Side-chain substitutions in a minibinder against sigma-70 region 2

The target is sigma-70 region 2 from Eubacteriales.

Target sequence: MTKQELGDLIIAFTDDFYRIAKAILKEDADCEDAMSSAIVKGFSKICTLKQKEYAKTWFSRILINECQMILRKRKREVAYEERVLTEEAAQLDYSDLYQNLMQLDISYRLPLVMYYFDGFKIREIADILEMSESAIKMRLNRGKIQLRTMFEKEAAI

Starting minibinder sequence: SDEEEELASAEAGGDLSAADIAHRMEVYRIWEENLPEFKAIAEESGLSLSEVKTQYAFKKFLEIVLQ

Computed backbone of the complex, before any changes:
Amino acid sequence: MTKQELGDLIIAFTDDFYRIAKAILKEDADCEDAMSSAIVKGFSKICTLKQKEYAKTWFSRILINECQMILRKRKREVAYEERVLTEEAAQLDYSDLYQNLMQLDISYRLPLVMYYFDGFKIREIADILEMSESAIKMRLNRGKIQLRTMFEKEAAI
Amino acid sequence: SDEEEELASAEAGGDLSAADIAHRMEVYRIWEENLPEFKAIAEESGLSLSEVKTQYAFKKFLEIVLQ
Repeated sequence: MTKQELGDLIIAFTDDFYRIAKAILKEDADCEDAMSSAIVKGFSKICTLKQKEYAKTWFSRILINECQMILRKRKREVAYEERVLTEEAAQLDYSDLYQNLMQLDISYRLPLVMYYFDGFKIREIADILEMSESAIKMRLNRGKIQLRTMFEKEAAI
Repeated sequence: SDEEEELASAEAGGDLSAADIAHRMEVYRIWEENLPEFKAIAEESGLSLSEVKTQYAFKKFLEIVLQ
């Protein structure tokens, strides 16, 4: 795979990759940092991509690793300073739509985003997240049930 | 088409319905076919193009979840 082809793939699927980062990090500034870092590492590691057809899966692994590094850094900073009032500020720019999705645990939220919004196949998600296909299917179903419960609870008021 | 073959193969191998698979493929087709309209909506609403496209995808996803 050439550097031009990798650049074209990243541009074509920028929204898909950004949705992965948002599912993990939530803050737009952190997502932009993760994307920038993943792009740099993707180009530097392009020789590790063995087959062109796996490029989207391969880059998604790089991006998720960058997101996890930022998430670990943020957890350490929160532990030192206690984030009592930041929850409301983090939600200012999101529609009610993302609020319900963002309330799910990441173990449900990330597979839902990857399957329904980004169009990954079950096998691809299982490979990226290092889980069995049956575990991914279970998380997708449980995540849908939790979303339904959230919407039904809100509509009851 | 290749999409129709993929749908048949995935349905045979999983718990997820053919409707789930067809729904996500429909979202991608509509995004691609209606890009100028989504750009106009983004300009009118003050939302980014990414947000407009993502809100449409979530609307389609809700149609599946709330059936």

All structures and binding effects described here are computed, and none has been measured.

Leu16Lys, in a loop of the binder, is predicted to reduce binding relative to the starting design, which serves as the initial baseline. Neither sequence can be placed reliably on the target, so contacts cannot explain the cost of exchanging a branched hydrocarbon for a flexible, positively charged side chain. Leucine stays.

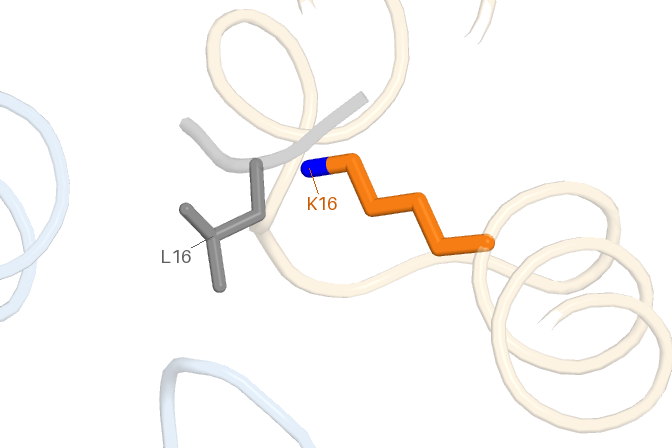
Leu16Lys, with the old side chain in gray and the new in orange; target residues are blue in close-ups, though none is near enough to appear here. The close-ups each come from a single predicted structure, whose polar contacts are dashed; some don't hold up in repeat predictions, and the text doesn't count them.

In the presence of Leu16Tyr, predicted binding is also diminished. Tyrosine keeps much of leucine's nonpolar character but brings a broad ring and a hydroxyl group. The binding arrangement remains uncertain and offers no structural explanation, and the starting design is still the baseline.

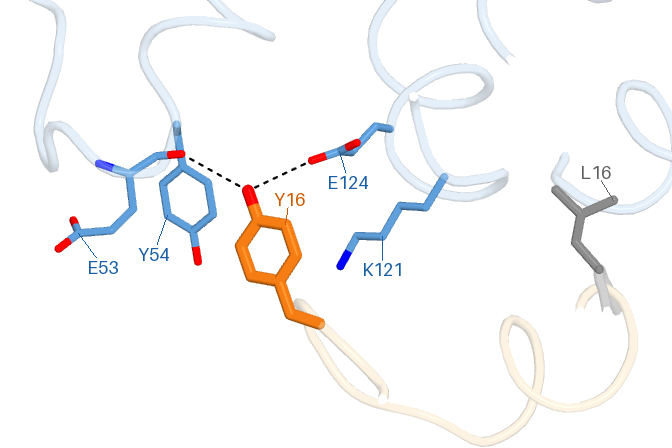
Leu16Tyr, with the old binder overlaid on the new pose near target residues Glu53, Tyr54, Lys121 and Glu124.

The Arg24His variant, altered in the second helix, is a stronger predicted binder than the baseline. A well-defined complex now emerges, in which His24 hydrogen-bonds to the backbone of target Tyr115 and rests against both that residue and Tyr116. A compact ring that can form hydrogen bonds plausibly suits this aromatic surface, although the earlier model is too uncertain to show what arginine does there. His24 is carried forward.

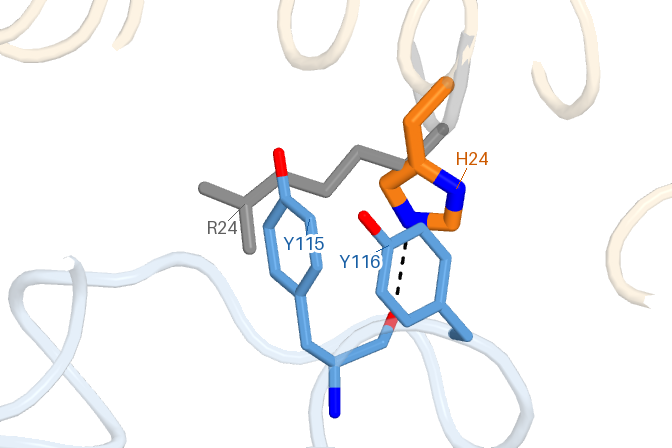
Arg24His, with the old binder overlaid on the new pose beside target Tyr115 and Tyr116.

For Leu62Phe, in the third helix, the affinity prediction is a large decline from the baseline. Leu62 lies against target Leu97 and Phe151, whereas the variant has no dependable position on the target. Since both side chains are hydrophobic, the likely difficulty is shape: a larger, rigid ring may not fit where the branched leucine does. Leu62 is retained.

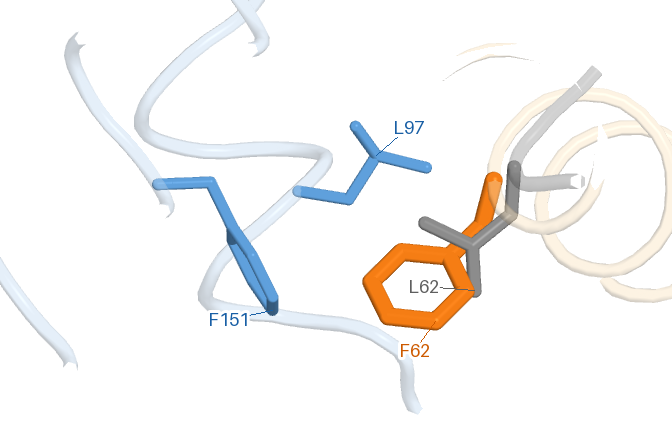
Leu62Phe with target Leu97 and Phe151.

What Ala57Leu does to predicted binding is improve it greatly. The methyl group of Ala57, on the third helix, only grazes target Tyr116 and Phe117, while leucine reaches far enough to pack against Phe117. The gain probably comes from covering nonpolar surface that alanine is too short to bury. Leu57 joins His24 in the baseline.

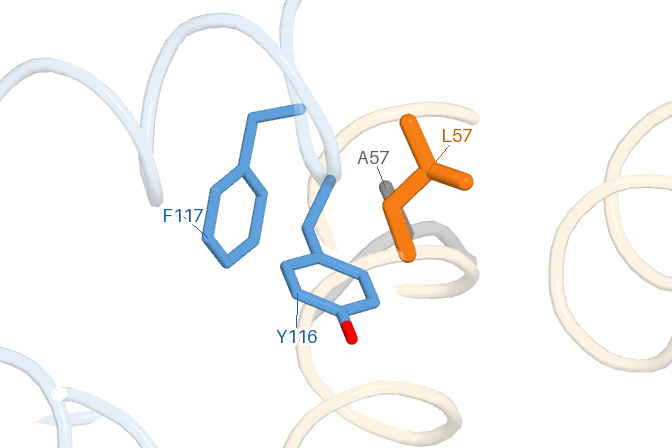
Ala57Leu with target Tyr116 and Phe117.

With Asp15Gly in the binder's loop, modelled binding appears essentially unaffected. The aspartate hydrogen-bonds to target Ser134 and leans on Lys137; glycine makes only glancing contact with target Lys137, Met138 and Asn141. Elsewhere, binder Phe58 gains a contact with target Ser95. Either this compensates, or the lost hydrogen bond is worth little, as is common where water competes for the same groups. The baseline keeps Asp15.

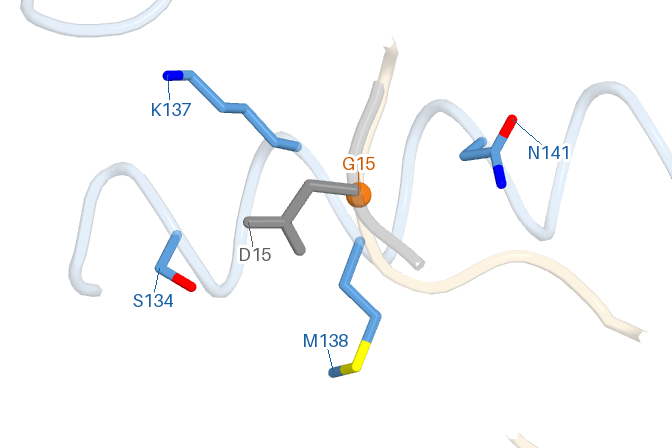
Asp15Gly with target Ser134, Lys137, Met138 and Asn141.

The variant combining Asp20Glu, Gln55Pro and Phe58Trp is a far weaker predicted binder than the baseline, and its placement is uncertain. In the baseline, Asp20 on the second helix forms a salt bridge with target Lys144. On the third helix, Gln55 has no lasting target contact, and Phe58 sits against target Tyr94, Leu97 and Phe117. Proline could distort that helix because it lacks a backbone amide hydrogen, but the longer acid or the bulkier ring could also be responsible. None of the substitutions is kept.

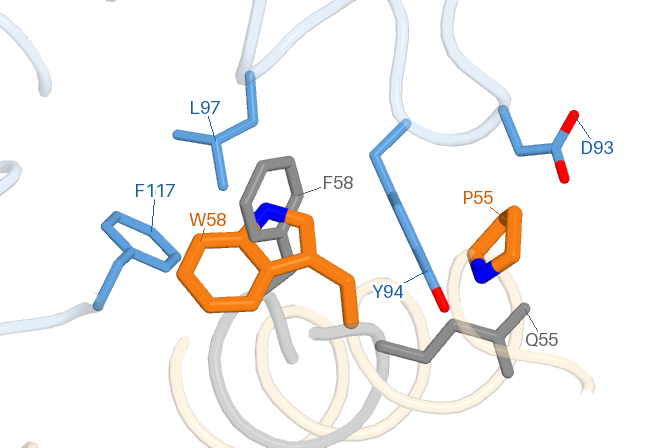
Phe58Trp and Gln55Pro, overlaid on the earlier pose with target Asp93, Tyr94, Leu97 and Phe117.

The computed affinity of Glu11Ser, in the first helix, shows no real departure from the baseline. Glu11 makes a backbone hydrogen bond to target Asn141 and a salt bridge with target Arg148, whereas serine holds no persistent contact. These interactions seem dispensable, perhaps because pairing the charges barely repays the cost of removing their surrounding water. Glu11 remains.

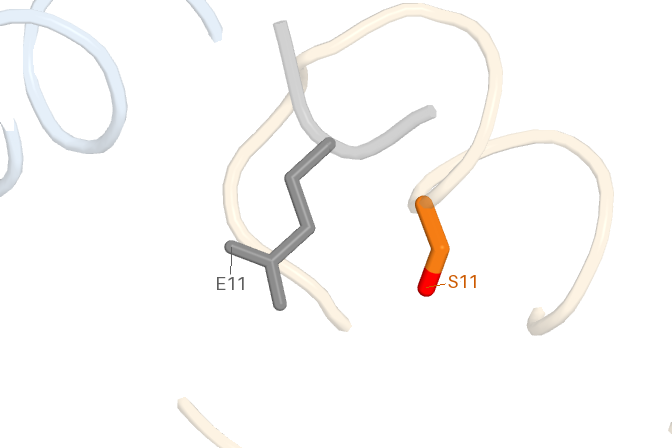
Glu11Ser, with the old binder overlaid on the new pose and no target residue near enough to be drawn.

The predicted effect of Phe61Arg is to reduce binding sharply. From the third helix, Phe61 fits among target Leu97, Leu112, Tyr116, Phe117 and Leu147; with arginine, no reliable complex is obtained. This aliphatic and aromatic pocket offers no acidic partner for a buried positive charge, so the substitution probably both sacrifices close packing and adds a desolvation penalty. Phe61 is retained.

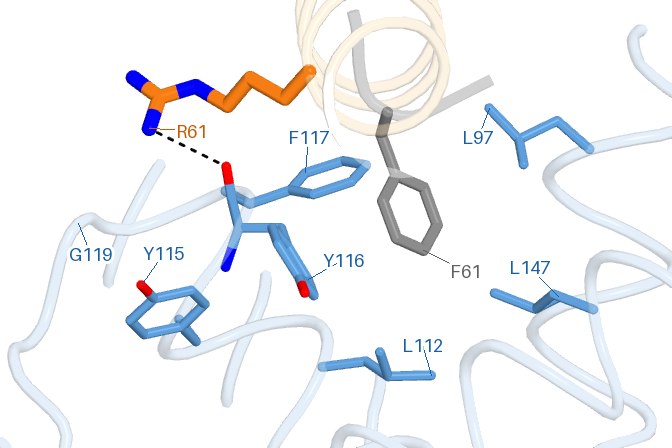
Phe61Arg among target residues including Leu97, Leu112, Tyr116, Phe117 and Leu147.

In the presence of Ala8Tyr, Leu16Tyr and Phe61Val, predicted binding is greatly diminished, and the binder has no clear placement. In the baseline, Ala8 on the first helix just brushes target Ile145. Leu16 nestles among target Tyr115, Lys137, Leu140 and Asn141, with a hydrogen bond between its backbone and that of Lys137. Valine probably underfills the hydrophobic pocket that Phe61 occupies, but Leu16Tyr is already unfavorable alone in the starting design, so the loss cannot be assigned to one position. The baseline is unchanged.

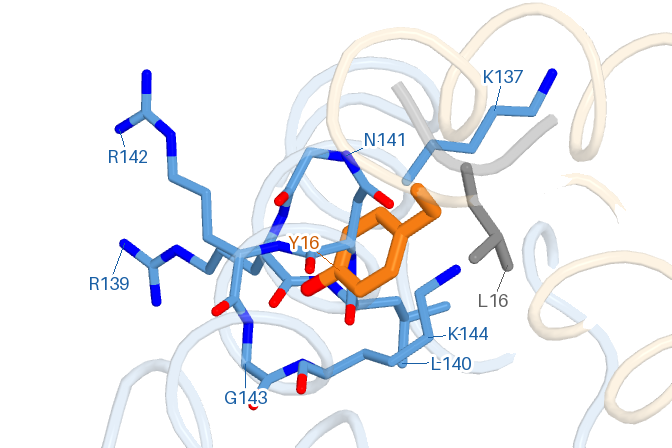
Leu16Tyr, overlaid on the earlier pose beside the target segment from Lys137 to Lys144.

The variant carrying Ala8Tyr, Val65Arg and Gln67Tyr is expected to bind far more weakly than the baseline. Val65, on the third helix, fits against target Leu147, Arg148 and Phe151 and makes a backbone hydrogen bond to Arg148. Its replacement only skims Arg148. Neither tyrosine finds a steady partner, so the light contacts of Ala8 with target Ile145 and of the terminal Gln67 with target Arg148 also disappear. Lost nonpolar packing at position 65 is a plausible cause, though this variant does not isolate it. All three substitutions are set aside.

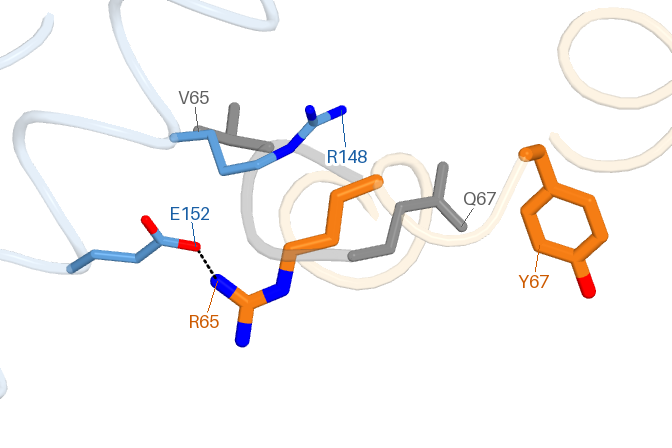
Val65Arg and Gln67Tyr, with the old binder overlaid on the new pose near target Arg148 and Glu152.

For Glu11Gln, Asp15Asn and His24Tyr together, the affinity prediction is a steep decline. Gln11 loses the glutamate's links to target Asn141 and Arg148, while Asn15 preserves the contacts with target Ser134 and Lys137. Tyr24 still lies against target Tyr115 and Tyr116, but its hydrogen bond moves from the backbone of the former to that of the latter. The tolerance of single substitutions at positions 11 and 15 casts some suspicion on the larger ring at 24, yet the contacts do not readily explain so large a loss. The baseline stands.

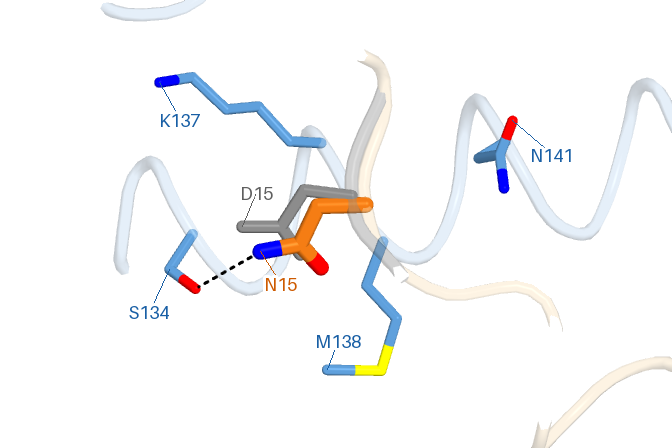
Asp15Asn with target Ser134, Lys137, Met138 and Asn141.

What His24Val, Tyr28Arg and Val65Asp jointly do to predicted binding is reduce it severely, leaving no trustworthy model of the complex. In the baseline, Tyr28 on the second helix hydrogen-bonds to the target backbone at Phe117 and Gly119 and rests on Gly119, a geometry that arginine may not reproduce. Valine cannot supply the side-chain hydrogen bond from His24 to target Tyr115, and aspartate puts a charge where Val65 meets target Leu147 and Phe151. Any of these could contribute, and none is carried forward.

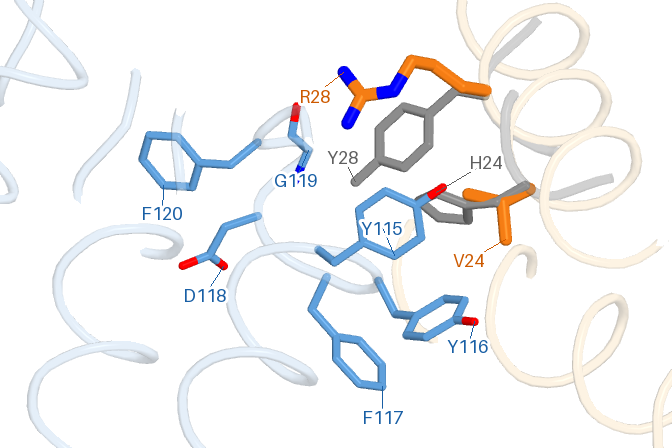
Tyr28Arg and His24Val, overlaid on the earlier pose beside the target segment from Tyr115 to Phe120.

With Gly14Ser, Thr54Glu and Phe58Gln, modelled binding appears enhanced. In the loop, Ser14 keeps the backbone hydrogen bond that glycine makes to target Asn141. On the third helix, the hydrogen bond from Thr54 to target Arg19 gives way to a marginal contact from glutamate, and Gln58 stays against target Leu97 and Phe117 while losing Tyr94. Binder Ile64 and Val65 also lose their contacts with target Lys144 and Phe151, respectively. These changes do not account for the improvement. Longer-range attraction between Glu54 and target Arg19, or a less flexible loop, might help, but no substitution can be credited individually. All three enter the baseline.

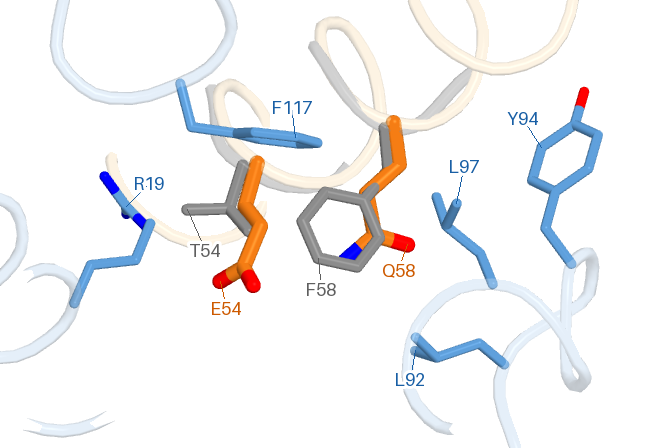
Phe58Gln and Thr54Glu with target Arg19, Leu92, Tyr94, Leu97 and Phe117.

The His24Arg variant, which restores the starting residue, is about equal to the baseline in predicted binding. Arginine keeps histidine's contacts with target Tyr115 and Tyr116 and adds hydrogen bonds to the target backbone at Gly119 and Phe120. Elsewhere, binder Asp2 gains a salt bridge with target Arg123, binder Ser9 a hydrogen bond to target Lys137, and binder Tyr28 a hydrogen bond to the backbone of target Tyr116. The added contacts bring no net benefit. Histidine's earlier advantage therefore seems to depend on the rest of the sequence, perhaps fading once other positions secure the interface. His24 stays.

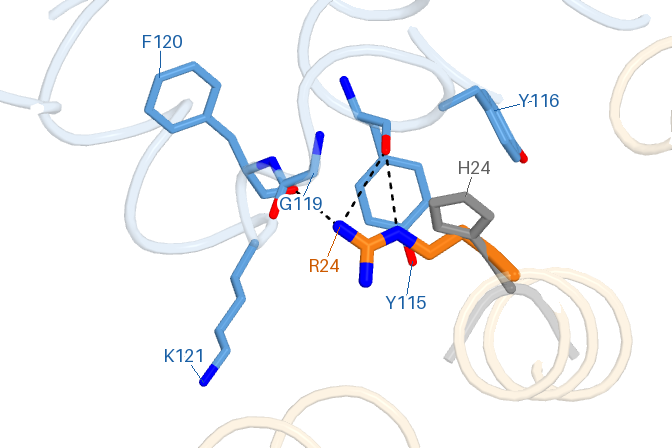
His24Arg with target Tyr115, Tyr116, Gly119, Phe120 and Lys121.

For Leu16Tyr on the present baseline, computed affinity declines. Tyrosine remains against target Lys137, Leu140 and Asn141, but trades Tyr115 for packing and a hydrogen bond with Tyr116, and the backbone-to-backbone hydrogen bond with Lys137 is lost. New contacts from binder Asp2, Ser9 and Leu62 to target Arg123, Lys137 and Leu97, respectively, do not make up the difference. The larger ring may shift the loop from its preferred seat, an interpretation consistent with leucine also outranking tyrosine and the longer lysine in the starting design. Leu16 is kept.

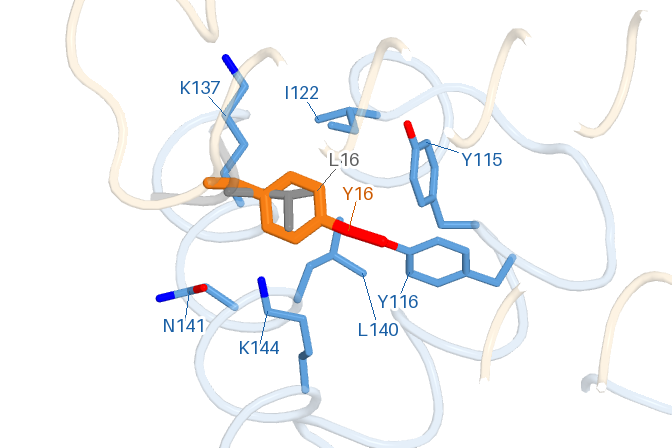
Leu16Tyr among target residues including Tyr115, Tyr116, Lys137, Leu140 and Asn141.

Ala12Tyr, in the first helix, does essentially nothing to predicted binding. Alanine lightly touches target Asn141, Arg142 and Ile145. Tyrosine lies against Arg142 and Ile145, makes a backbone hydrogen bond to Arg142 and hydrogen-bonds to target Gln146. There is evidently room for a ring, but the cost of immobilizing and desolvating it may cancel the value of its contacts. Ala12 remains.

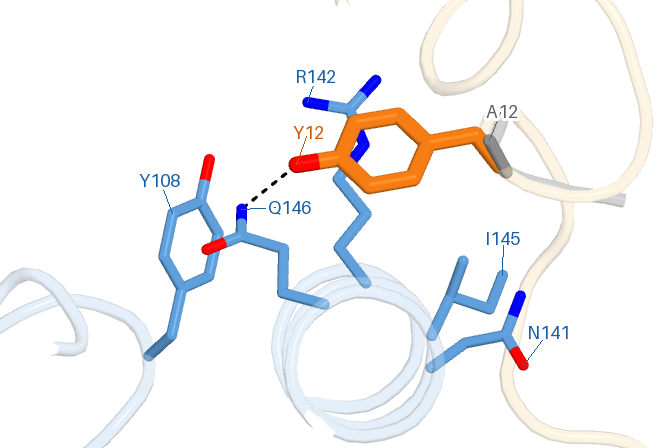
Ala12Tyr with target Tyr108, Asn141, Arg142, Ile145 and Gln146.

In the presence of Val65Asp alone, predicted binding is greatly diminished. Valine sits against target Leu147 and Arg148, while the aspartate variant cannot be positioned with confidence. A nearby arginine might seem to invite an acid, but its side chain also has a hydrocarbon stem, and the site appears to favor nonpolar packing. That reading fits the large predicted losses in both combined variants that place a charge here, whether positive or negative. Val65 is retained.

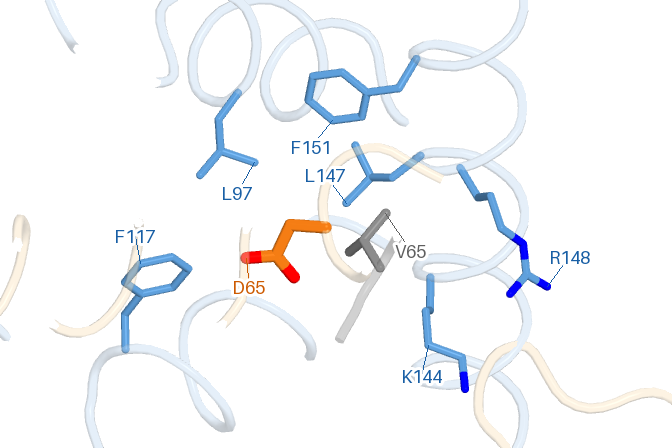
Val65Asp, overlaid on the earlier pose with target residues including Lys144, Leu147, Arg148 and Phe151.

The best design overall carries Gly14Ser, Arg24His, Thr54Glu, Ala57Leu and Phe58Gln. It is predicted to bind far better than the starting design, and its interface is modelled with confidence.

Final sequence: SDEEEELASAEAGSDLSAADIAHHMEVYRIWEENLPEFKAIAEESGLSLSEVKEQYLQKKFLEIVLQ

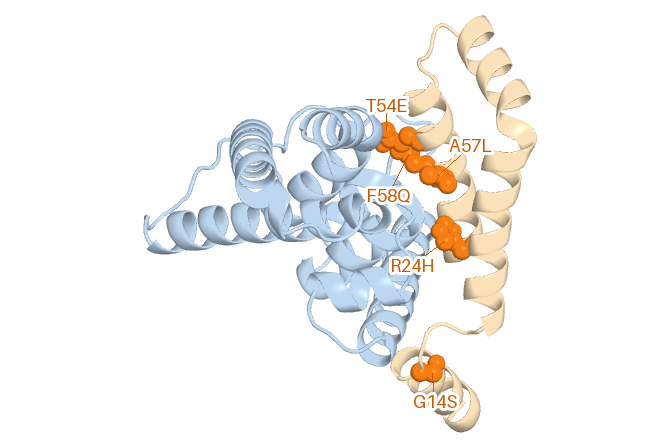
The whole final complex, with the target in pale blue, the binder in pale orange and the side chains that differ from the start as orange spheres.

Against this target, the predictions favor a closely fitted hydrophobic face on the binder's third helix. Phe61 supplies an aromatic ring for the pocket formed by target Leu97, Leu112, Tyr116, Phe117 and Leu147. Position 57 does much better with leucine, which reaches target Phe117, than with alanine. Position 62 favors leucine over phenylalanine beside target Phe151, and position 65 favors nonpolar valine against target Leu147 and Arg148. Binder Gln58, Ile64 and Leu66 extend this face.

Outside that helix, the predictions favor leucine at loop position 16, with its backbone paired to that of target Lys137. Position 24 is served by a side chain that both lies against target Tyr115 and Tyr116 and hydrogen-bonds to the Tyr115 backbone; histidine and arginine do comparably well in the final setting. Binder Tyr28 bonds to the neighboring target backbone, and binder Asp20 pairs with target Lys144, although neither is tested alone. Positions 11, 12 and 15 appear more permissive, gaining or losing contacts with little predicted effect. The changes to avoid, on these predictions, are a charge at 61 or 65, lysine or tyrosine at 16, extra bulk at 62 and, less certainly, proline within the third helix.